# Side-chain replacements in a minibinder for V-type ATP synthase subunit F

The target is V-type ATP synthase subunit F from Bacillota.

Target sequence: MKMFLISDNNDTKTGLRLAGIEGVVAHKREEVMSALTNALNDRDIGIILLTEKLMDLVYEEVMNIKLRRDYPLIVEIPDRHGTMRDTDKITKYIREAIGLKI

Starting binder: PTPSEIRKQNAFKALAEAILKRIAELQDIIDHGGNATEDDYEEYEFLLGLMDSIFDFGFFDLGMTPDEVYDLIEEARNN

Folding the sequences together gives this model.
Amino acid sequence: MKMFLISDNNDTKTGLRLAGIEGVVAHKREEVMSALTNALNDRDIGIILLTEKLMDLVYEEVMNIKLRRDYPLIVEIPDRHGTMRDTDKITKYIREAIGLKI
Amino acid sequence: PTPSEIRKQNAFKALAEAILKRIAELQDIIDHGGNATEDDYEEYEFLLGLMDSIFDFGFFDLGMTPDEVYDLIEEARNN
């Protein structure tokens, strides 16, 4: 089982490649849809990661896919420049509970 | 759990495992001082934030309880 990233930026692609997650950079809707379709046709891909900006571009298409299939997992990941969340307290507890240095 | 749920949980665990492994590598670099770059710190913070998104996915999209997500992440960390 493989994971595949579709990113709007090279920094996220490079960072996740170091985690063992291969990917492509895409900017236009057509590029994103082509990469998404190719990944959906790959039997070995169990997780498709989309950056927030690209999820916004193809949101309706992704929702339609999720109505028809529950696999692979399609996971939205944050923009590298950060996302402010109301769940910061939960995040801190998770980090402490699993032994991560903060 | 159904075969479909098992398949999805195994994929989710594999994602958590990959990210946690990289976080541990970066934490080791940071803890040993001197050699950590600004890019290392930025990637470390990004991956910690990504773990929040992974937790949210387990809870909201996979319908797991927080305890189930914690247990699965802990299993992934121990691999």

All structures and outcomes here are computed rather than measured, and real binding may differ.

## 1. L15K

What happens when the binder's Leu15 becomes lysine? The predicted loss is large. Leucine on the first helix rests against the target's Met3, Ile47 and Leu49, whereas the mutant cannot be placed reliably. A charge probably finds nothing to stabilize it in this hydrophobic patch. The starting design remains the running best.

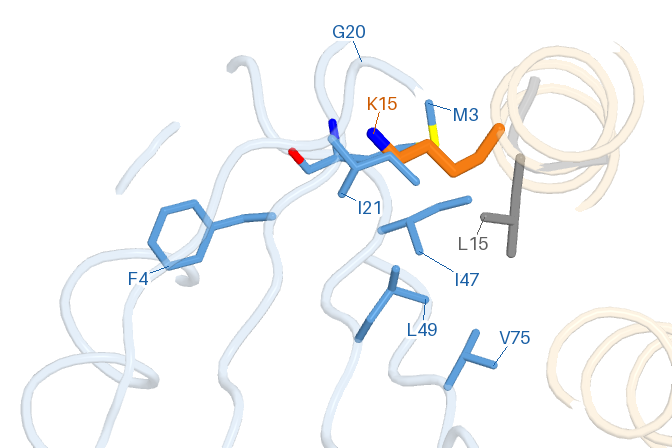
L15K laid onto the earlier pose near target Met3, Ile47 and Leu49, with the old side chain gray, the new orange and target residues blue. These views use one predicted model apiece and draw its polar contacts as dashes; only those that persist from model to model count as bonds in the text.

## 2. E43N/L50V

How does the second helix take E43N/L50V? Predicted affinity is higher, and both replacements are carried forward. Asn43, like the glutamate, only grazes target Gly15, Leu18 and Arg80. Val50 keeps leucine's contact with target Ile77 and adds Pro78, while binder Phe46 reaches target Thr12. Either replacement could be responsible.

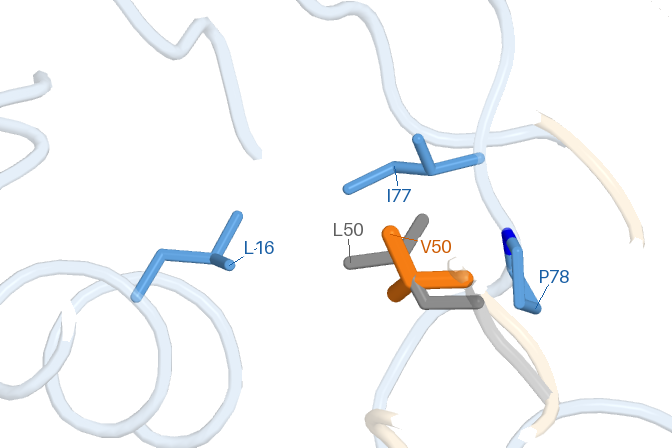
L50V beside target Leu16, Ile77 and Pro78.

## 3. R7G

Does removing a side chain with R7G matter? The predicted effect is negative, so Arg7 stays. Arginine lies against target Tyr71, which glycine scarcely reaches. Glycine's flexibility may also weaken the first helix.

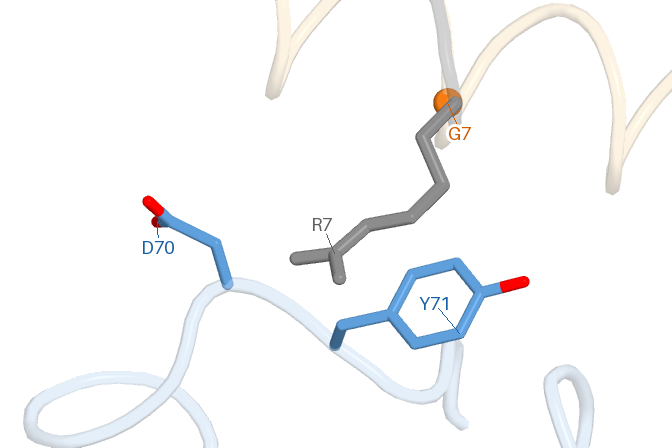
R7G near target Asp70 and Tyr71.

## 4. A18W/Q27E

What about A18W/Q27E? Predicted affinity is much lower, and the pair is dropped. Ala18 skims target Met3 and Ala19, whereas tryptophan presses against Met3, Gly20 and Ile21. Binder position 27 stays peripheral. Elsewhere, binder Met51 loses target Ile94, and binder Asp52 loses its hydrogen bond to target Thr91. The bulky ring may shift the binder, though its effect is not isolated.

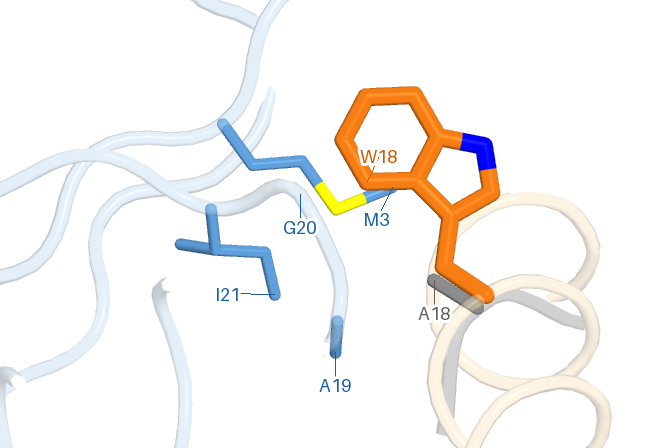
A18W among target Met3, Ala19, Gly20 and Ile21.

## 5. F57Y/Y70T/R77G

Where does F57Y/Y70T/R77G lead? It brings a predicted gain and becomes the running best. Tyr57 meets target Leu73 and Val75 as phenylalanine did. On the third helix, Thr70 largely gives up target Ala97 and Gly77 releases target Ile98, while binder Ser53 gains target Ile77. These contacts do not readily explain the gain.

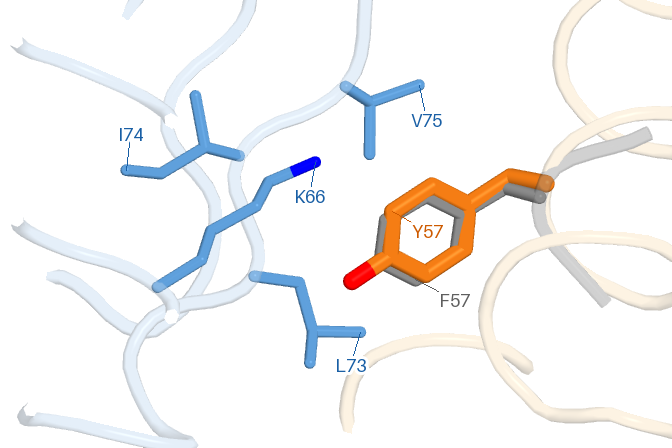
F57Y alongside target Lys66, Leu73 and Val75.

## 6. F12Y/E74Q

Will F12Y/E74Q shift the balance? Predicted affinity is about the same, and neither replacement is kept. Tyr12 sits as loosely against target Ile47 and Leu73 as phenylalanine does. Gln74 makes firmer contact with target Ala97 than glutamate, but binder Phe55 loses target Ile90.

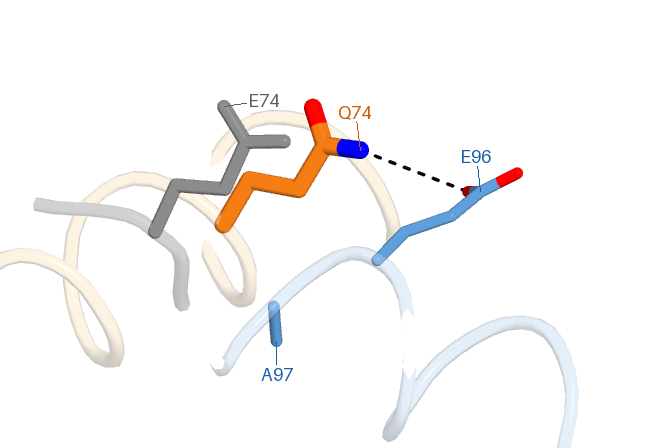
E74Q next to target Glu96 and Ala97.

## 7. Y57F

What does the reversal Y57F do alone? The predicted effect is neutral, and Tyr57 stays. Either ring covers target Leu73 and Val75, although binder Ala11 and Ser53 lose contacts in this mutant. The hydroxyl seems dispensable, suggesting that the fifth mutant's gain comes from Y70T, R77G or both.

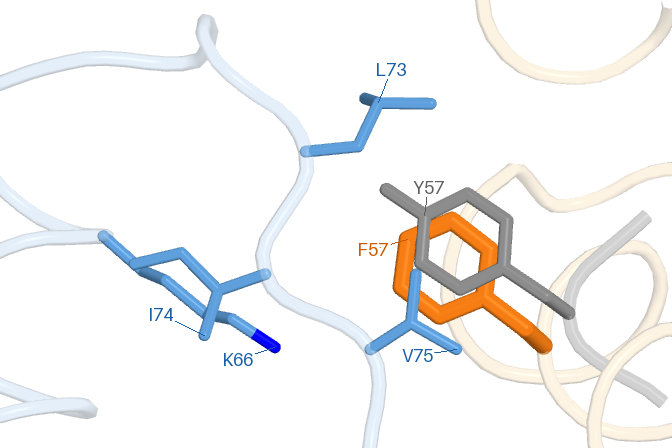
Y57F alongside target Lys66, Leu73 and Val75.

## 8. L20Y/M51L

How does L20Y/M51L fare? It gives a predicted loss and is set aside. Binder Leu20 and Met51 lean on target Ile98 and Ile94 respectively, but Tyr20 merely brushes target Leu100 and Leu51 finds no lasting partner. Shape seems to matter along this hydrophobic target helix, though the two effects cannot be separated.

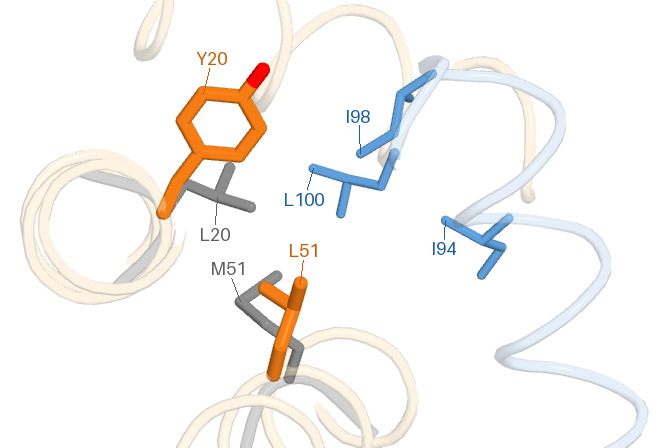
L20Y/M51L with target Ile94, Ile98 and Leu100.

## 9. N43Y

What follows when N43Y introduces a ring? Predicted affinity is lower, so Asn43 remains. Tyrosine turns glancing contacts with target Gly15, Leu18 and Arg80 into close ones and hydrogen-bonds to the Gly15 backbone. Further contacts appear elsewhere, leaving the loss unexplained. A busier interface need not mean higher predicted affinity.

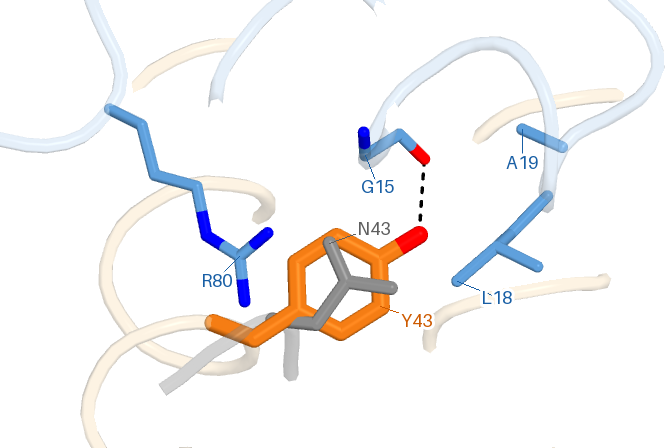
N43Y near target Gly15, Leu18 and Arg80.

## 10. D39E/N43Q/F55Y

And the combination D39E/N43Q/F55Y? There is little predicted change, and the running best stands. Gln43 adds hydrogen bonds to target Arg80 and the Gly15 backbone. However, Glu39 lacks aspartate's salt bridge to that arginine, and Tyr55 gives up phenylalanine's hold on target Ile90, Tyr93 and Ile94. Opposing effects may cancel.

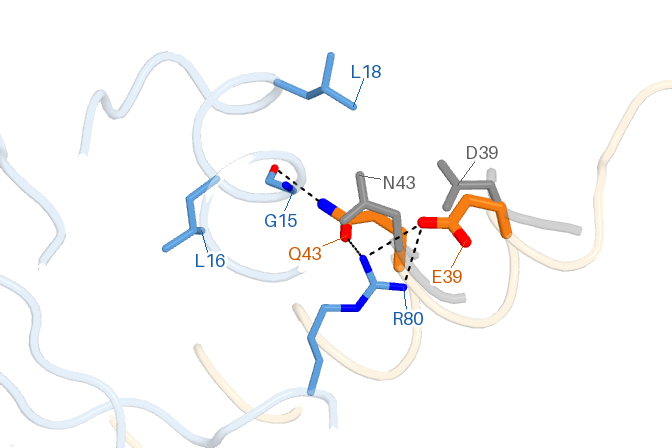
D39E/N43Q around target Gly15, Leu18 and Arg80.

## 11. E42Y/E74I

What if E42Y/E74I removes two negative charges? Predicted affinity holds roughly level, and the pair is not adopted. Tyr42 lies against target Arg80 in place of a salt bridge, and Ile74 meets target Glu96 where glutamate grazed Ala97. The binder's first helix gains contact with target Ala97 and Ile98, while its Phe55 loses target Ile90. The bridge appears replaceable in this setting.

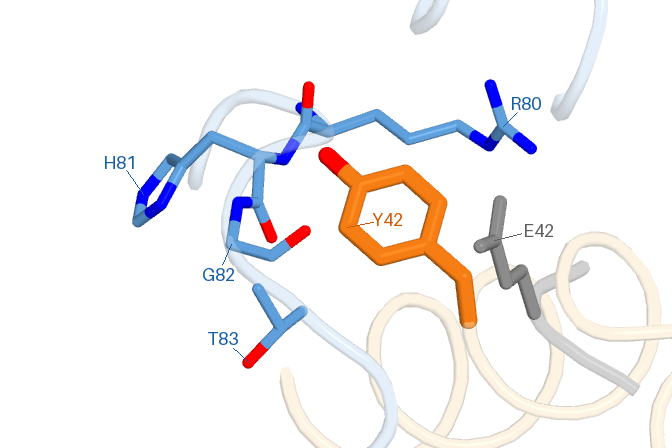
E42Y beside target Arg80, His81, Gly82 and Thr83.

## 12. D39E/G58A

Do the small additions in D39E/G58A register? The predicted effect is negative, and both are discarded. Glu39 again loses the bridge to target Arg80, though binder Asn43 and Asp52 gain polar contacts. Binder position 58 has no stable partner before or after. Since the tenth mutant tolerates D39E, alanine may disturb the binder's own shape, but Gln43 could have masked a cost there.

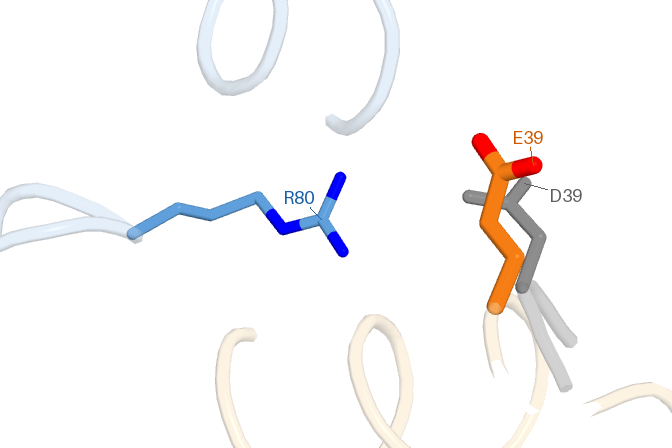
D39E with target Arg80.

## 13. A11Q/E42A

Which way does A11Q/E42A go? The result is a predicted loss, leaving the running best unchanged. Ala11 fits against target Ile47 and Leu73. Glutamine also reaches target Met1 and Tyr71 and hydrogen-bonds to the Gly46 backbone, while binder Arg7 loses that tyrosine. Ala42 cannot bridge to target Arg80. Crowding, the missing charge or both may be responsible.

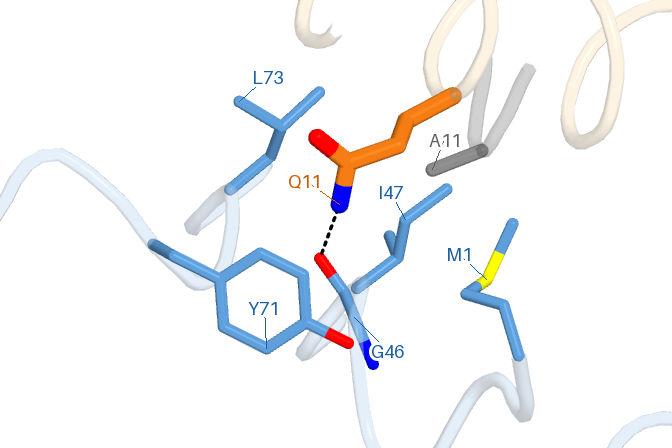
A11Q among target Met1, Gly46, Ile47, Tyr71 and Leu73.

## 14. F12L

What comes of trading a ring for a branched chain in F12L? The predicted effect is positive, making this mutant the running best. Phenylalanine only skirts target Ile47 and Leu73, whereas leucine settles onto Leu73. Binder Phe46 gains target Pro78, binder Asp52 bridges to target Arg85, and binder Ser53 hydrogen-bonds to the target's Glu76 backbone. The smaller side chain may let both helices seat more closely.

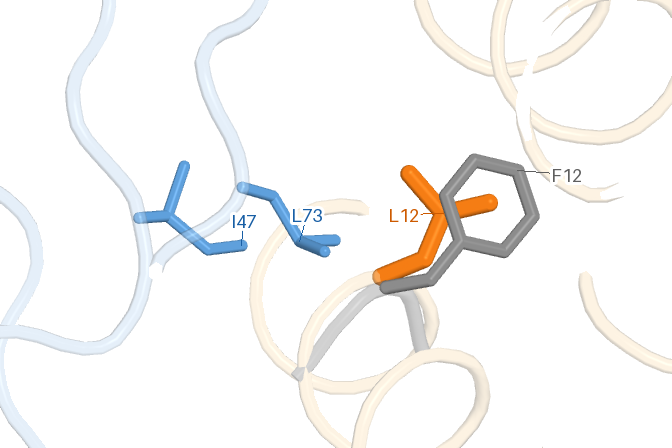
F12L next to target Ile47 and Leu73.

## 15. R7K

Does the kind of positive side chain matter in R7K? Predicted affinity hardly moves, and arginine is retained. Lysine preserves the contact with target Tyr71, plausibly through its similar hydrocarbon stem, although binder Asp52 loses its hydrogen bond to target Thr91.

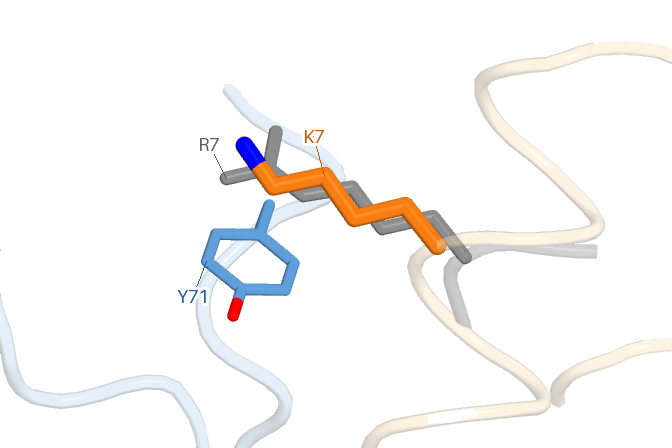
R7K beside target Tyr71.

## 16. R7L/A18I/E74W

How does the more hydrophobic R7L/A18I/E74W compare? The predicted effect is about neutral, and it is not carried forward. Leu7 maintains contact with target Tyr71, suggesting that bulk matters more than charge there. Ile18 engages target Met3, Ala19 and Ile21 more fully than alanine, and Trp74 remains marginal. Lost salt bridges from binder Lys8 and Asp52 may offset any benefit.

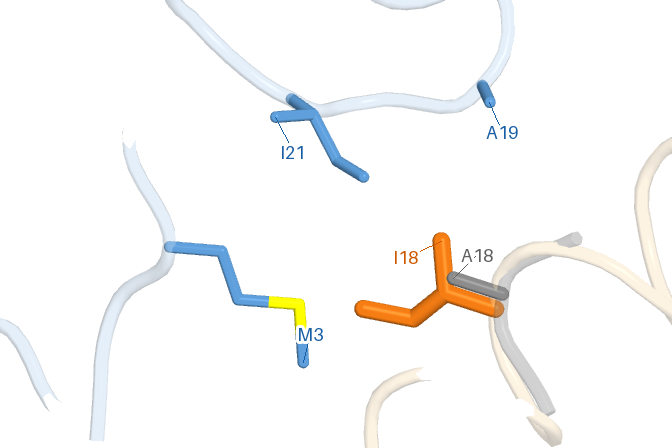
A18I among target Met3, Ala19 and Ile21.

## What this target wants from a binder

The best design overall is the fourteenth mutant, carrying F12L/E43N/L50V/F57Y/Y70T/R77G, with a large predicted gain over the start and a confidently modelled interface.

Final sequence: PTPSEIRKQNALKALAEAILKRIAELQDIIDHGGNATEDDYENYEFLLGVMDSIFDYGFFDLGMTPDEVTDLIEEAGNN

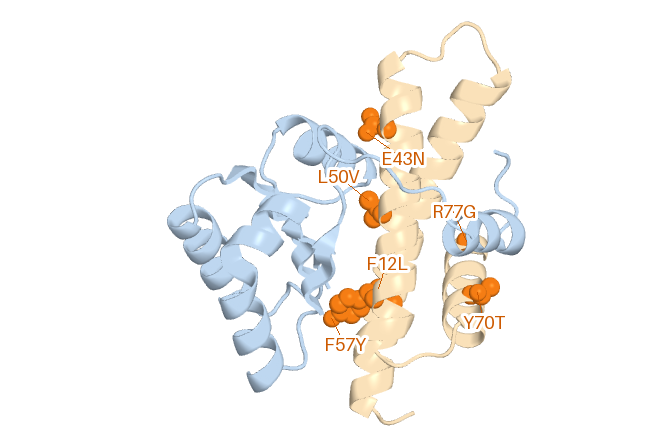
The whole final complex, with the target pale blue, the binder pale orange and side chains that differ from the start as orange spheres.

On the binder's first helix, the predictions favor modestly sized nonpolar side chains: Ala11, Leu12 and Leu15 against the target's strand residues Met3, Ile47, Leu49 and Leu73, and Leu20 against its Ile98. Binder position 7 appears to need enough length to reach target Tyr71.

On the second helix, they favor Phe46 and Val50 around target Ile77 and Pro78, Phe55 against target Ile90 and Ile94, and either phenylalanine or tyrosine at 57. Salt bridges complete the modelled interface: binder Asp39 and Glu42 with target Arg80, binder Glu45 and Asp52 with target Arg85, binder Lys8 with target Asp70, and binder Asp61 with target Lys66. Many of these binder residues are never varied alone.

The predictions disfavor lysine at binder position 15 especially, along with glycine at 7 and tyrosine at 43. They also weigh heavily against A18W/Q27E, and against L20Y/M51L, D39E/G58A and A11Q/E42A, each only as a pair. Overall, they appear to reward a good fit more than added contacts.